Engineer: The target is a DUF4160 domain-containing protein from unclassified Acidobacteriota: MPTFVRRGGFEIRIYTLDHPPPHVHVFKAGAILKVDLSTCLVTEIAGDISDRNVRRAERLVAAHAEGLRQEWETLHGQE

The starting antibody Fv, numbered sequentially along each chain, is: VH: EVQLQQSGAELVRPGASVKLSCTASGFTSTINFMHWVKQRPEQGLEWIGRILTTISNQRYAPKFQDKATITADTSSNTAYLQLSSLTSEDTAVYYCTREEDYNDRARWYWGQGTTLTVSS VL: DIQMTQTTSSLSASLGDRVTISCRASQDIEDDLNWYQQKPDGTVKLLIYYASNLQSGVPSRFSGSGSGTDYSLTISNLEQEDIATYFCQQDYGRYLTFGGGTKVEIK

Co-folded model of the target and the binder:
Amino acid sequence: MPTFVRRGGFEIRIYTLDHPPPHVHVFKAGAILKVDLSTCLVTEIAGDISDRNVRRAERLVAAHAEGLRQEWETLHGQE
Amino acid sequence: EVQLQQSGAELVRPGASVKLSCTASGFTSTINFMHWVKQRPEQGLEWIGRILTTISNQRYAPKFQDKATITADTSSNTAYLQLSSLTSEDTAVYYCTREEDYNDRARWYWGQGTTLTVSS
Amino acid sequence: DIQMTQTTSSLSASLGDRVTISCRASQDIEDDLNWYQQKPDGTVKLLIYYASNLQSGVPSRFSGSGSGTDYSLTISNLEQEDIATYFCQQDYGRYLTFGGGTKVEIK
Repeated sequence: MPTFVRRGGFEIRIYTLDHPPPHVHVFKAGAILKVDLSTCLVTEIAGDISDRNVRRAERLVAAHAEGLRQEWETLHGQE
Repeated sequence: EVQLQQSGAELVRPGASVKLSCTASGFTSTINFMHWVKQRPEQGLEWIGRILTTISNQRYAPKFQDKATITADTSSNTAYLQLSSLTSEDTAVYYCTREEDYNDRARWYWGQGTTLTVSS
Repeated sequence: DIQMTQTTSSLSASLGDRVTISCRASQDIEDDLNWYQQKPDGTVKLLIYYASNLQSGVPSRFSGSGSGTDYSLTISNLEQEDIATYFCQQDYGRYLTFGGGTKVEIK
């Protein structure tokens, strides 16, 4: 599972075996967030993470949203 | 205009439960976090907890873990605070507060407060 | 828990005075600190966010400063409407916490 963005202890990854709607997984200090690519808002939290870091993860996804949506389509788009 | 409107004052008996509401209006962004804060007379502010409204994920201060239940209805932009097994220690003003960050708007907005009186 | 300490619980000052209210965090909170004003009627308003940013609509006589564990709110020219209780609050840790508040009164 490749890391598409690495910044500030955050890693953004897209799973090759995953389902719509388009989303990314953000890793921070052992916690994993699922973030929707259309809204850039968190939809699931696993592990222990501060609310500040949840907001930082959302902002980081939003900052890279266009590129991440393109990678989602590359990995999951129809043929 | 942005606004958090809280439900009206409550007078309840010990041992009962109560559910307070806080409705957000005028915000342009999706509500993520809604917080509840307690203030007893002549005392400071205590954070009760918050809900992350997109996934109904709650976090509570340890003191309130067995006292409070926070829920939300995203279709109506309303958060709720339920307090159980009420005692005189629950007599307080309860505030909701929400972070909003767009352009020159306030970062944290507060509701007007709801007074709860627990009286035997 | 991150404890927020306002060692001064109340202070009296004259109109026109420069008033400084201190707030100390039990650990580095990376400027993730807000200042609130609570008027006697219970109304709570954000004054300062991220330690030093003035909220829109707040008079410029209010300012915030500090970093790490030590933060301050300053009122450069105390006015009658500034009679209130002032709270600091951190949004850095797992749980939000508030300082105990500093009540400002006119001599």

Analyst: Every structure and binding outcome here is predicted by modelling, not measured.

Engineer: Tell me whether VH F33R+N57I affects predicted binding.

Analyst: It seems to: binding weakens. Phe33 in CDR-H1 rests against target Asp51, Val54 and Arg55, while Asn57 has no stable contact. The variant has no reliable pose, but an arginine beside target Arg55 may be repelled.

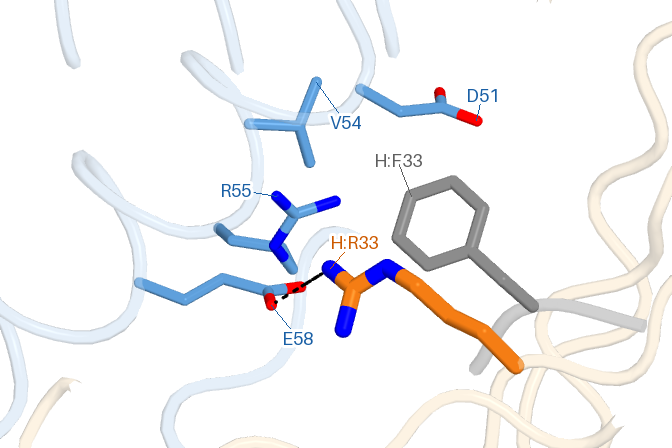
VH F33R near target Asp51, Val54, Arg55 and Glu58, with the old side chain gray, the new orange and the target blue. Here and below, any dashes link polar atoms that lie close in one sampled model; the text counts only contacts that most of the models share.

Engineer: Is predicted binding lost with VH E99D + VL R94F?

Analyst: Yes, it declines. VH Glu99 forms a salt bridge with target Arg55, and VL Arg94 with target Asp48. Aspartate has less reach and phenylalanine no charge, so either could matter; the variant's placement is uncertain.

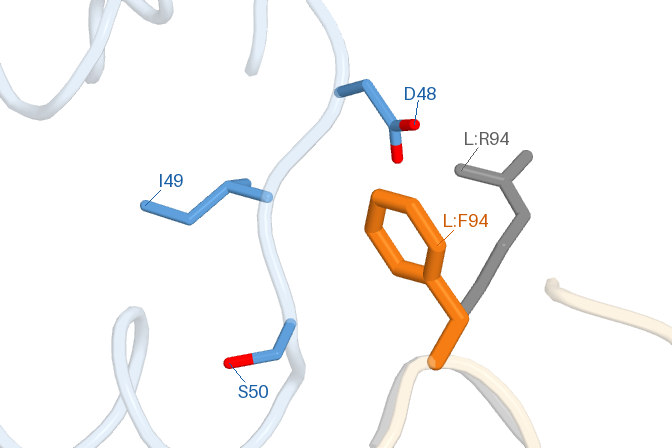
VL R94F overlaid on the template's pose near target Asp48.

Engineer: Is predicted binding preserved in the VH T30S+R50S+L52G+I55V variant?

Analyst: No, it's sharply reduced, with no dependable pose. In CDR-H2, Arg50 pairs with target Asp51, Leu52 contacts target Val42, and Ile55 covers target Thr43 and Ile45. Smaller side chains probably sacrifice both charge pairing and hydrophobic contact.

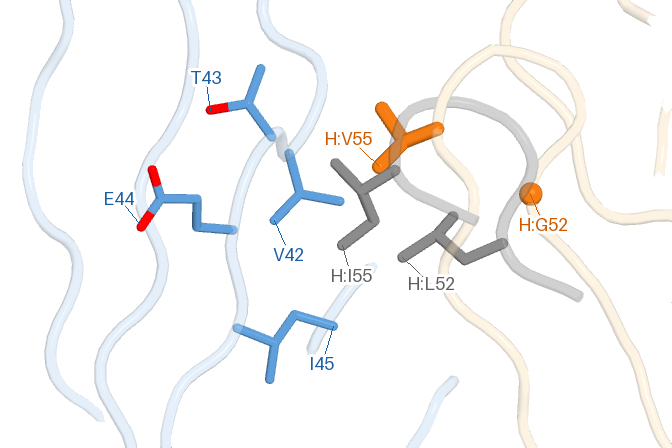
VH L52G+I55V overlaid on the template's pose near target Val42, Thr43 and Ile45.

Engineer: Tell me whether VL Y92N affects predicted binding.

Analyst: It seems to: binding improves, and this becomes the template. Either side chain at this CDR-L3 position only grazes target Ser50. VL Asp32 gains a salt bridge to target Arg56 while VH Asn32 loses its hydrogen bond to target Glu58, so the benefit may be indirect.

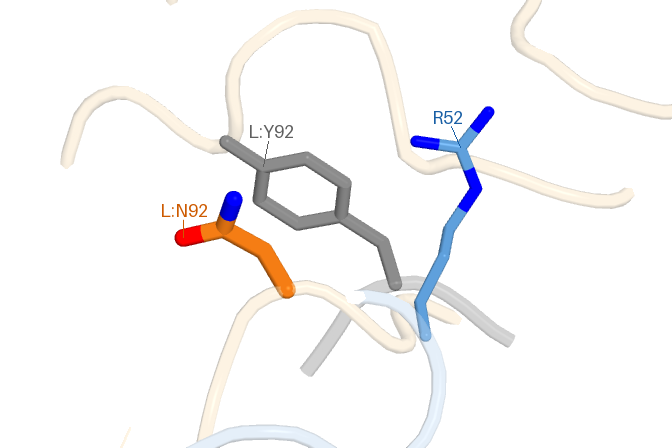
VL Y92N with target Arg52.

Engineer: Is predicted binding lost with VH R59Y?

Analyst: Yes, it falls steeply. VH Arg59 pairs with target Asp51 and hydrogen-bonds to the backbone of target Ile49. Tyrosine bonds only to the target's Gly47 backbone, which apparently cannot compensate in this template.

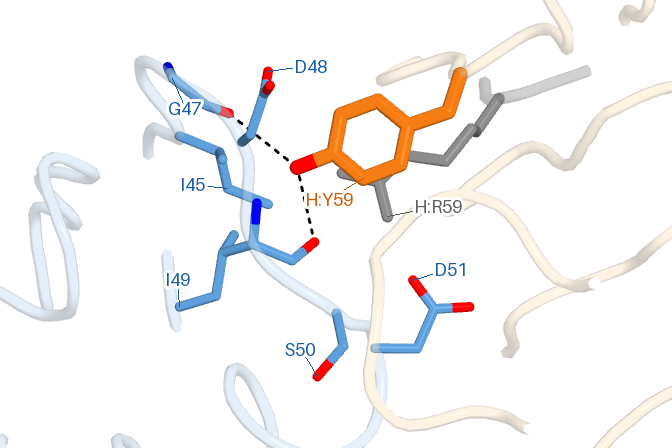
VH R59Y near target Gly47, Ile49 and Asp51.

Engineer: Is predicted binding preserved in the VH R50H+T54I+I55T+D101V variant?

Analyst: No, it's greatly reduced, and the pose is unresolved. The substitutions remove the charges pairing VH Arg50 with target Asp51 and VH Asp101 with target Arg59, and put polar threonine where Ile55 meets target Ile45. Their effects can't be separated.

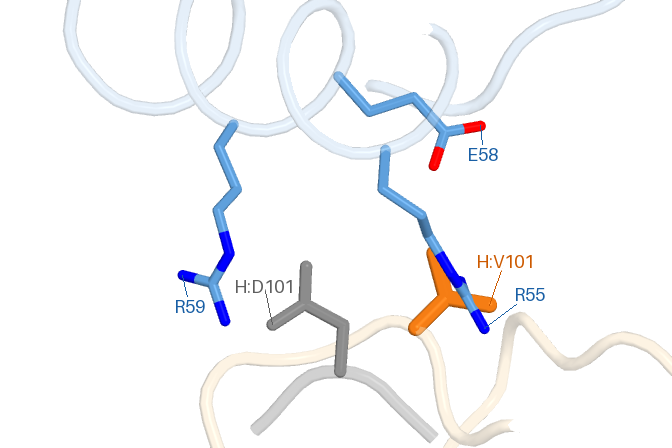
VH D101V overlaid on the template's pose near target Arg55, Glu58 and Arg59.

Engineer: Tell me whether VH N32Q+R50N affects predicted binding.

Analyst: It seems to: binding weakens greatly, leaving no trustworthy pose. Asn32 has no stable contact in this template, so the likelier cause is losing Arg50's salt bridge to target Asp51.

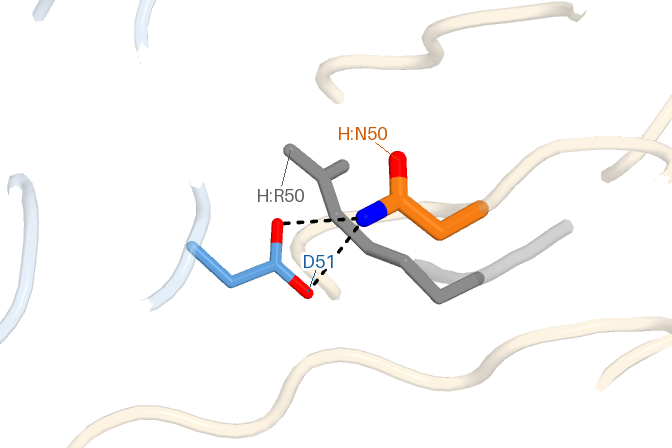
VH R50N with target Asp51.

Engineer: Is predicted binding lost with VH E99N+Y102I+D104E + VL D91G?

Analyst: No, it's gained, and all four carry forward. In CDR-H3, Asp104 only brushes target Arg59, whereas the longer Glu104 forms salt bridges with target Arg52, Arg56 and Arg59. Position 99 trades its bridge to target Arg55 for a hydrogen bond to target Asp51, which VH His35 now also bonds and VH Arg59 releases. VH Ile102 makes no stable contact, and VL Gly91 gives up packing against target Arg52. No substitution alone can take the credit.

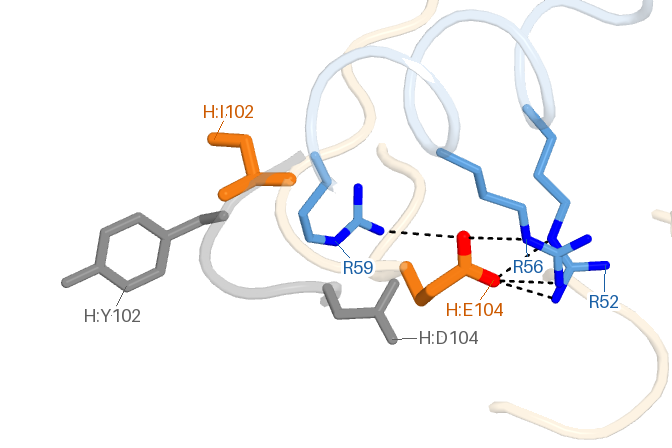
VH Y102I+D104E near target Arg52, Arg56 and Arg59.

Engineer: Is predicted binding preserved in the VH N99K variant?

Analyst: No, it's much reduced. Lysine finds no lasting partner, and the hydrogen bonds from VH Asn99 and His35 to target Asp51 disappear. Despite its complementary charge, lysine may be too long here.

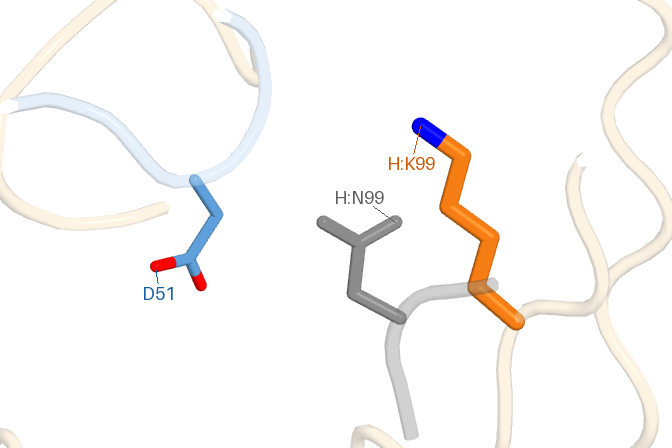
VH N99K with target Asp51.

Engineer: Tell me whether VH N99R affects predicted binding.

Analyst: It seems to: binding weakens markedly. The same hydrogen bonds to target Asp51 go. Arginine lies against target Arg52 instead, and VH Glu104 loses its bridge to that residue. Long, positive side chains seem to disrupt this arrangement.

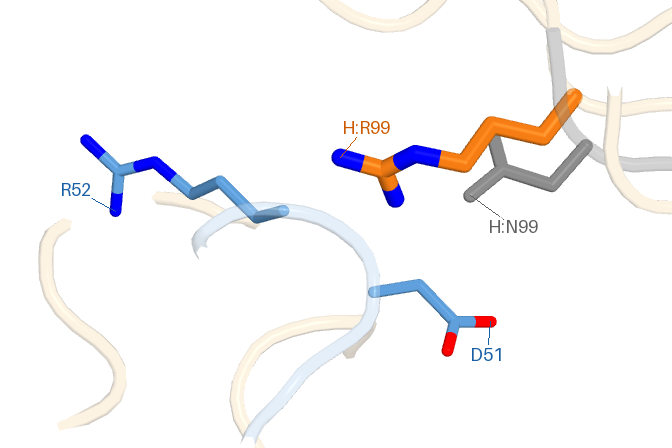
VH N99R near target Asp51 and Arg52.

Engineer: Is predicted binding lost with VH R50Y?

Analyst: Yes, it declines sharply. Tyrosine replaces the salt bridge to target Asp51 with a hydrogen bond to the target's Ile49 backbone, and VH Phe33 slips off target Arg55. This lone substitution is the clearest evidence that Arg50 matters.

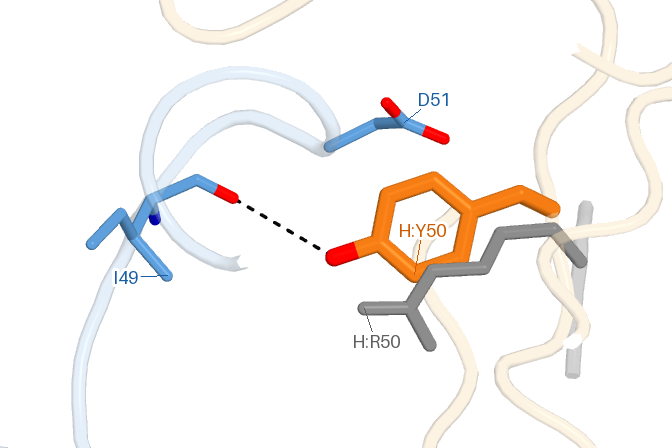
VH R50Y near target Ile49 and Asp51.

Engineer: Is predicted binding preserved in the VH I55R+R59N variant?

Analyst: No, it's reduced. Arginine at VH 55 keeps contact with target Thr43 but leaves target Ile45, which probably prefers a hydrophobic partner. VH Asn59 also drops the backbone hydrogen bonds to target Gly47 and Ile49, so the cause is ambiguous.

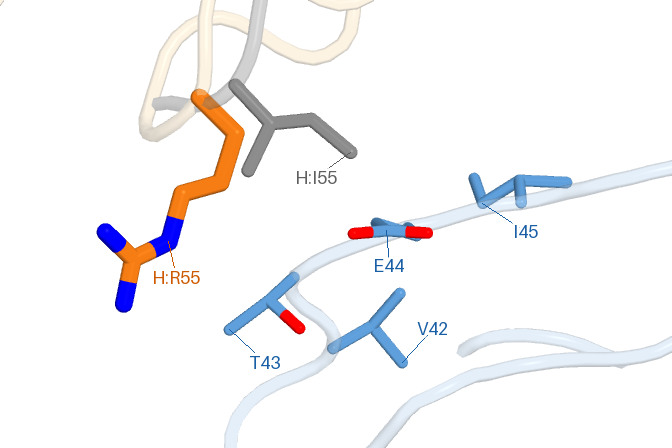
VH I55R near target Thr43 and Ile45.

Engineer: Tell me whether VH N57Y + VL Y50N affects predicted binding.

Analyst: It seems to: binding weakens. VH Tyr57 keeps contact with target Ile45 and adds a hydrogen bond to the target's Gly47 backbone. But in CDR-L2, asparagine scarcely reaches target Arg52, where Tyr50 rested, and VH Glu104 loses its bridge there. Those losses may outweigh the gain.

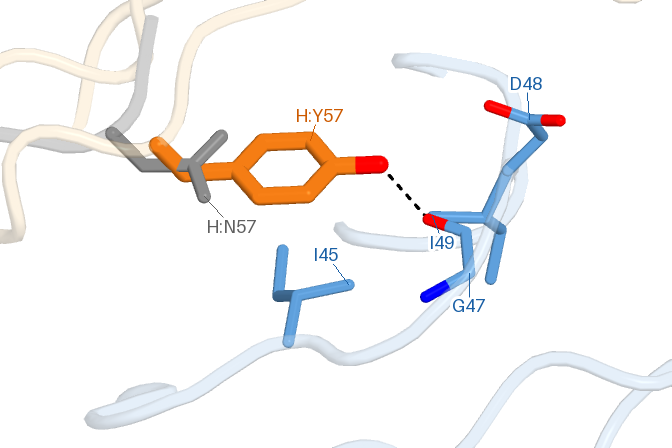
VH N57Y near target Ile45 and Gly47.

Engineer: Is predicted binding lost with VH T30P+N99D+E104D + VL R94F?

Analyst: Yes, it drops heavily, and no pose is convincing. VH Asp99 would put a negative charge beside target Asp51, VH Asp104 has less reach toward the target's arginines, and VL Phe94 cannot form a salt bridge with target Asp48. Any could contribute.

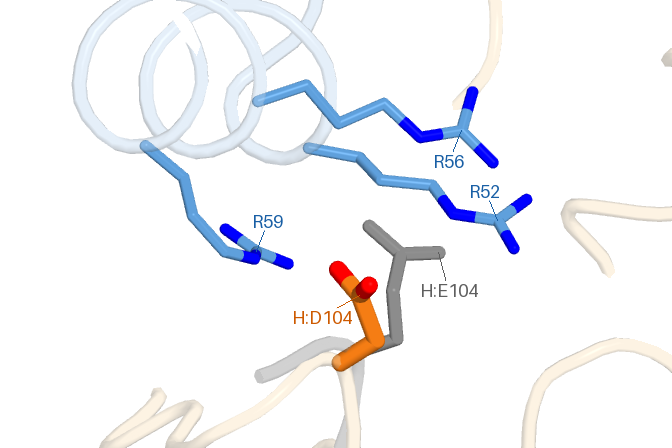
VH E104D overlaid on the template's pose near target Arg52, Arg56 and Arg59.

Engineer: Is predicted binding preserved in the VH N32P + VL D32N+G93S+R94F variant?

Analyst: No, it's far lower, without a settled pose. Of the replaced residues, only VL Arg94 makes firm contact, with target Asp48. Losing that may hurt, but proline or the loss of glycine could also distort the loops.

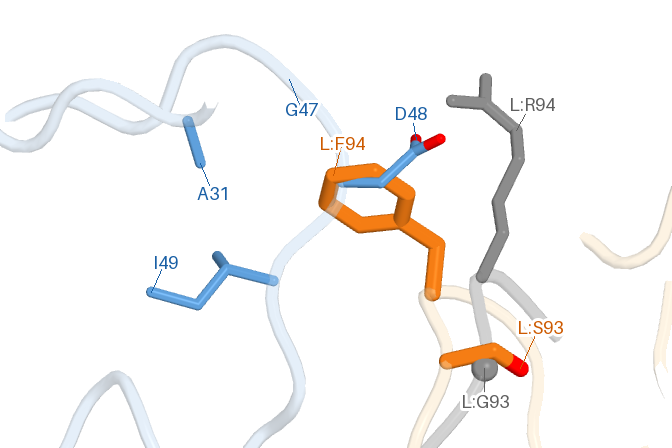
VL G93S+R94F overlaid on the template's pose near target Gly47, Asp48 and Ile49.

Engineer: Tell me whether VH N103D+E104D affects predicted binding.

Analyst: It seems to: binding weakens greatly. Asp103 has no stable contact, yet Asp104 keeps the bridges to target Arg52, Arg56 and Arg59, so local contacts don't explain it. Elsewhere, VH His35 loses target Asp51 and VH Asn57 loses target Ile45, suggesting a shifted fit.

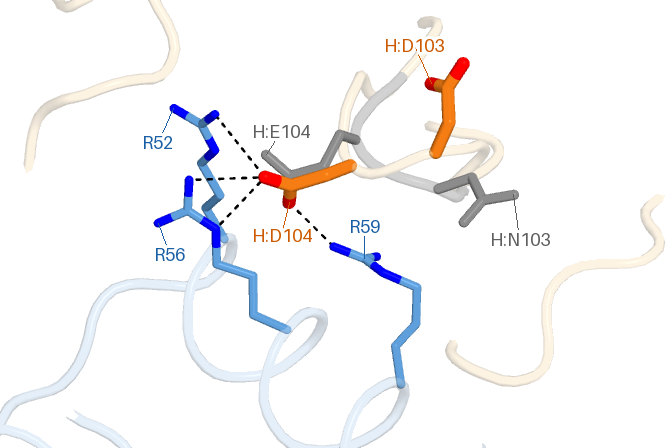
VH N103D+E104D near target Arg52, Arg56 and Arg59.

Engineer: Is predicted binding lost with VH Q58E+N99P+E104D + VL N92Y?

Analyst: Yes, it declines steeply. VH Pro99 cannot hydrogen-bond to target Asp51, and VH Asp104 retains only the bridge to target Arg52. VH Glu58 finds no partner, while VL Tyr92 undoes an earlier favorable step. Several causes are plausible.

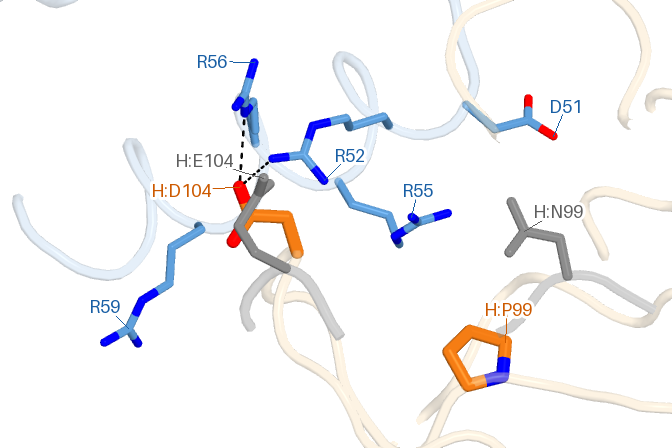
VH N99P+E104D near target Asp51, Arg52, Arg55, Arg56 and Arg59.

Engineer: Is predicted binding preserved in the VH S29Y+R59V variant?

Analyst: Preserved and improved, making this the template. Neither new side chain holds a stable contact, and the backbone hydrogen bonds from VH Arg59 to target Gly47 and Ile49 vanish. VL Arg94 swaps its salt bridge with target Asp48 for a backbone hydrogen bond. The contacts don't explain the gain. Unlike at the R59Y step, though, VH Arg59 was no longer paired with target Asp51, which may make it replaceable.

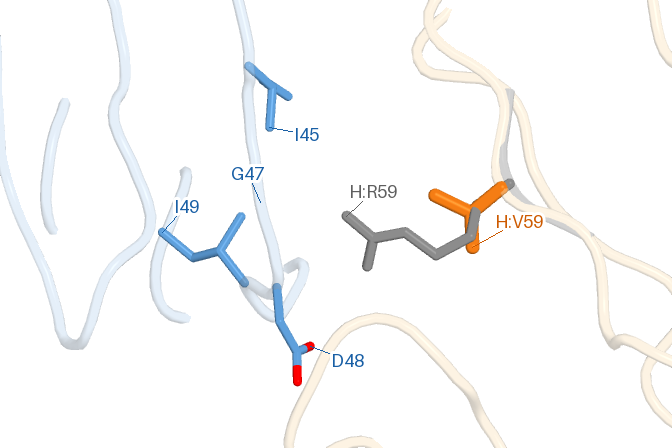
VH R59V near target Ile45, Gly47 and Ile49.

Engineer: Which design is best overall?

Analyst: That one, with VH S29Y+R59V+E99N+Y102I+D104E + VL D91G+Y92N. It has a confident modelled interface and is predicted to bind far better than the start: VH: EVQLQQSGAELVRPGASVKLSCTASGFTYTINFMHWVKQRPEQGLEWIGRILTTISNQVYAPKFQDKATITADTSSNTAYLQLSSLTSEDTAVYYCTRNEDINERARWYWGQGTTLTVSS VL: DIQMTQTTSSLSASLGDRVTISCRASQDIEDDLNWYQQKPDGTVKLLIYYASNLQSGVPSRFSGSGSGTDYSLTISNLEQEDIATYFCQQGNGRYLTFGGGTKVEIK

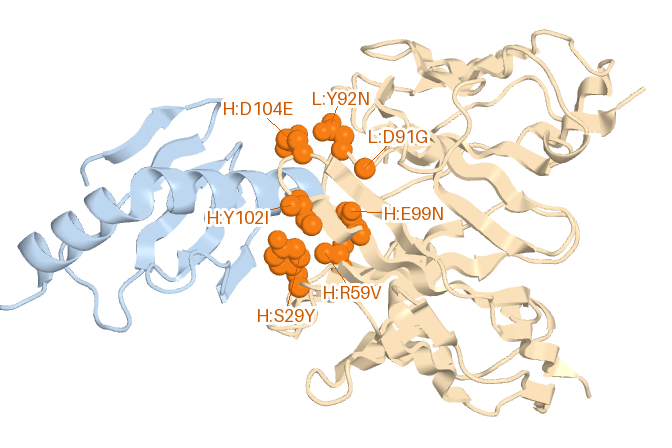
The final complex, with the target pale blue, the binder pale orange and side chains that differ from the start as orange spheres.

Engineer: What does this target want from a binder?

Analyst: The predictions favor surrounding target Asp51 with a positive arginine at VH 50 and compact hydrogen-bonding side chains, VH His35 and Asn99. The helix bearing target Arg52, Arg56 and Arg59 suits an acidic partner, with glutamate at VH 104 in the best design.

They also favor keeping hydrophobic or aromatic contacts: VH Phe33 against target Val54 and Arg55, VH Ile55 across target Val42, Thr43 and Ile45, and VL Tyr50 against target Arg52. VL Arg94 stays beside target Asp48, and asparagine beats tyrosine at VL 92.

Avoid replacing VH Arg50 or putting lysine or arginine at VH 99. Shortening VH Glu104 and placing phenylalanine at VL 94 also look unfavorable, though both appear only alongside other substitutions.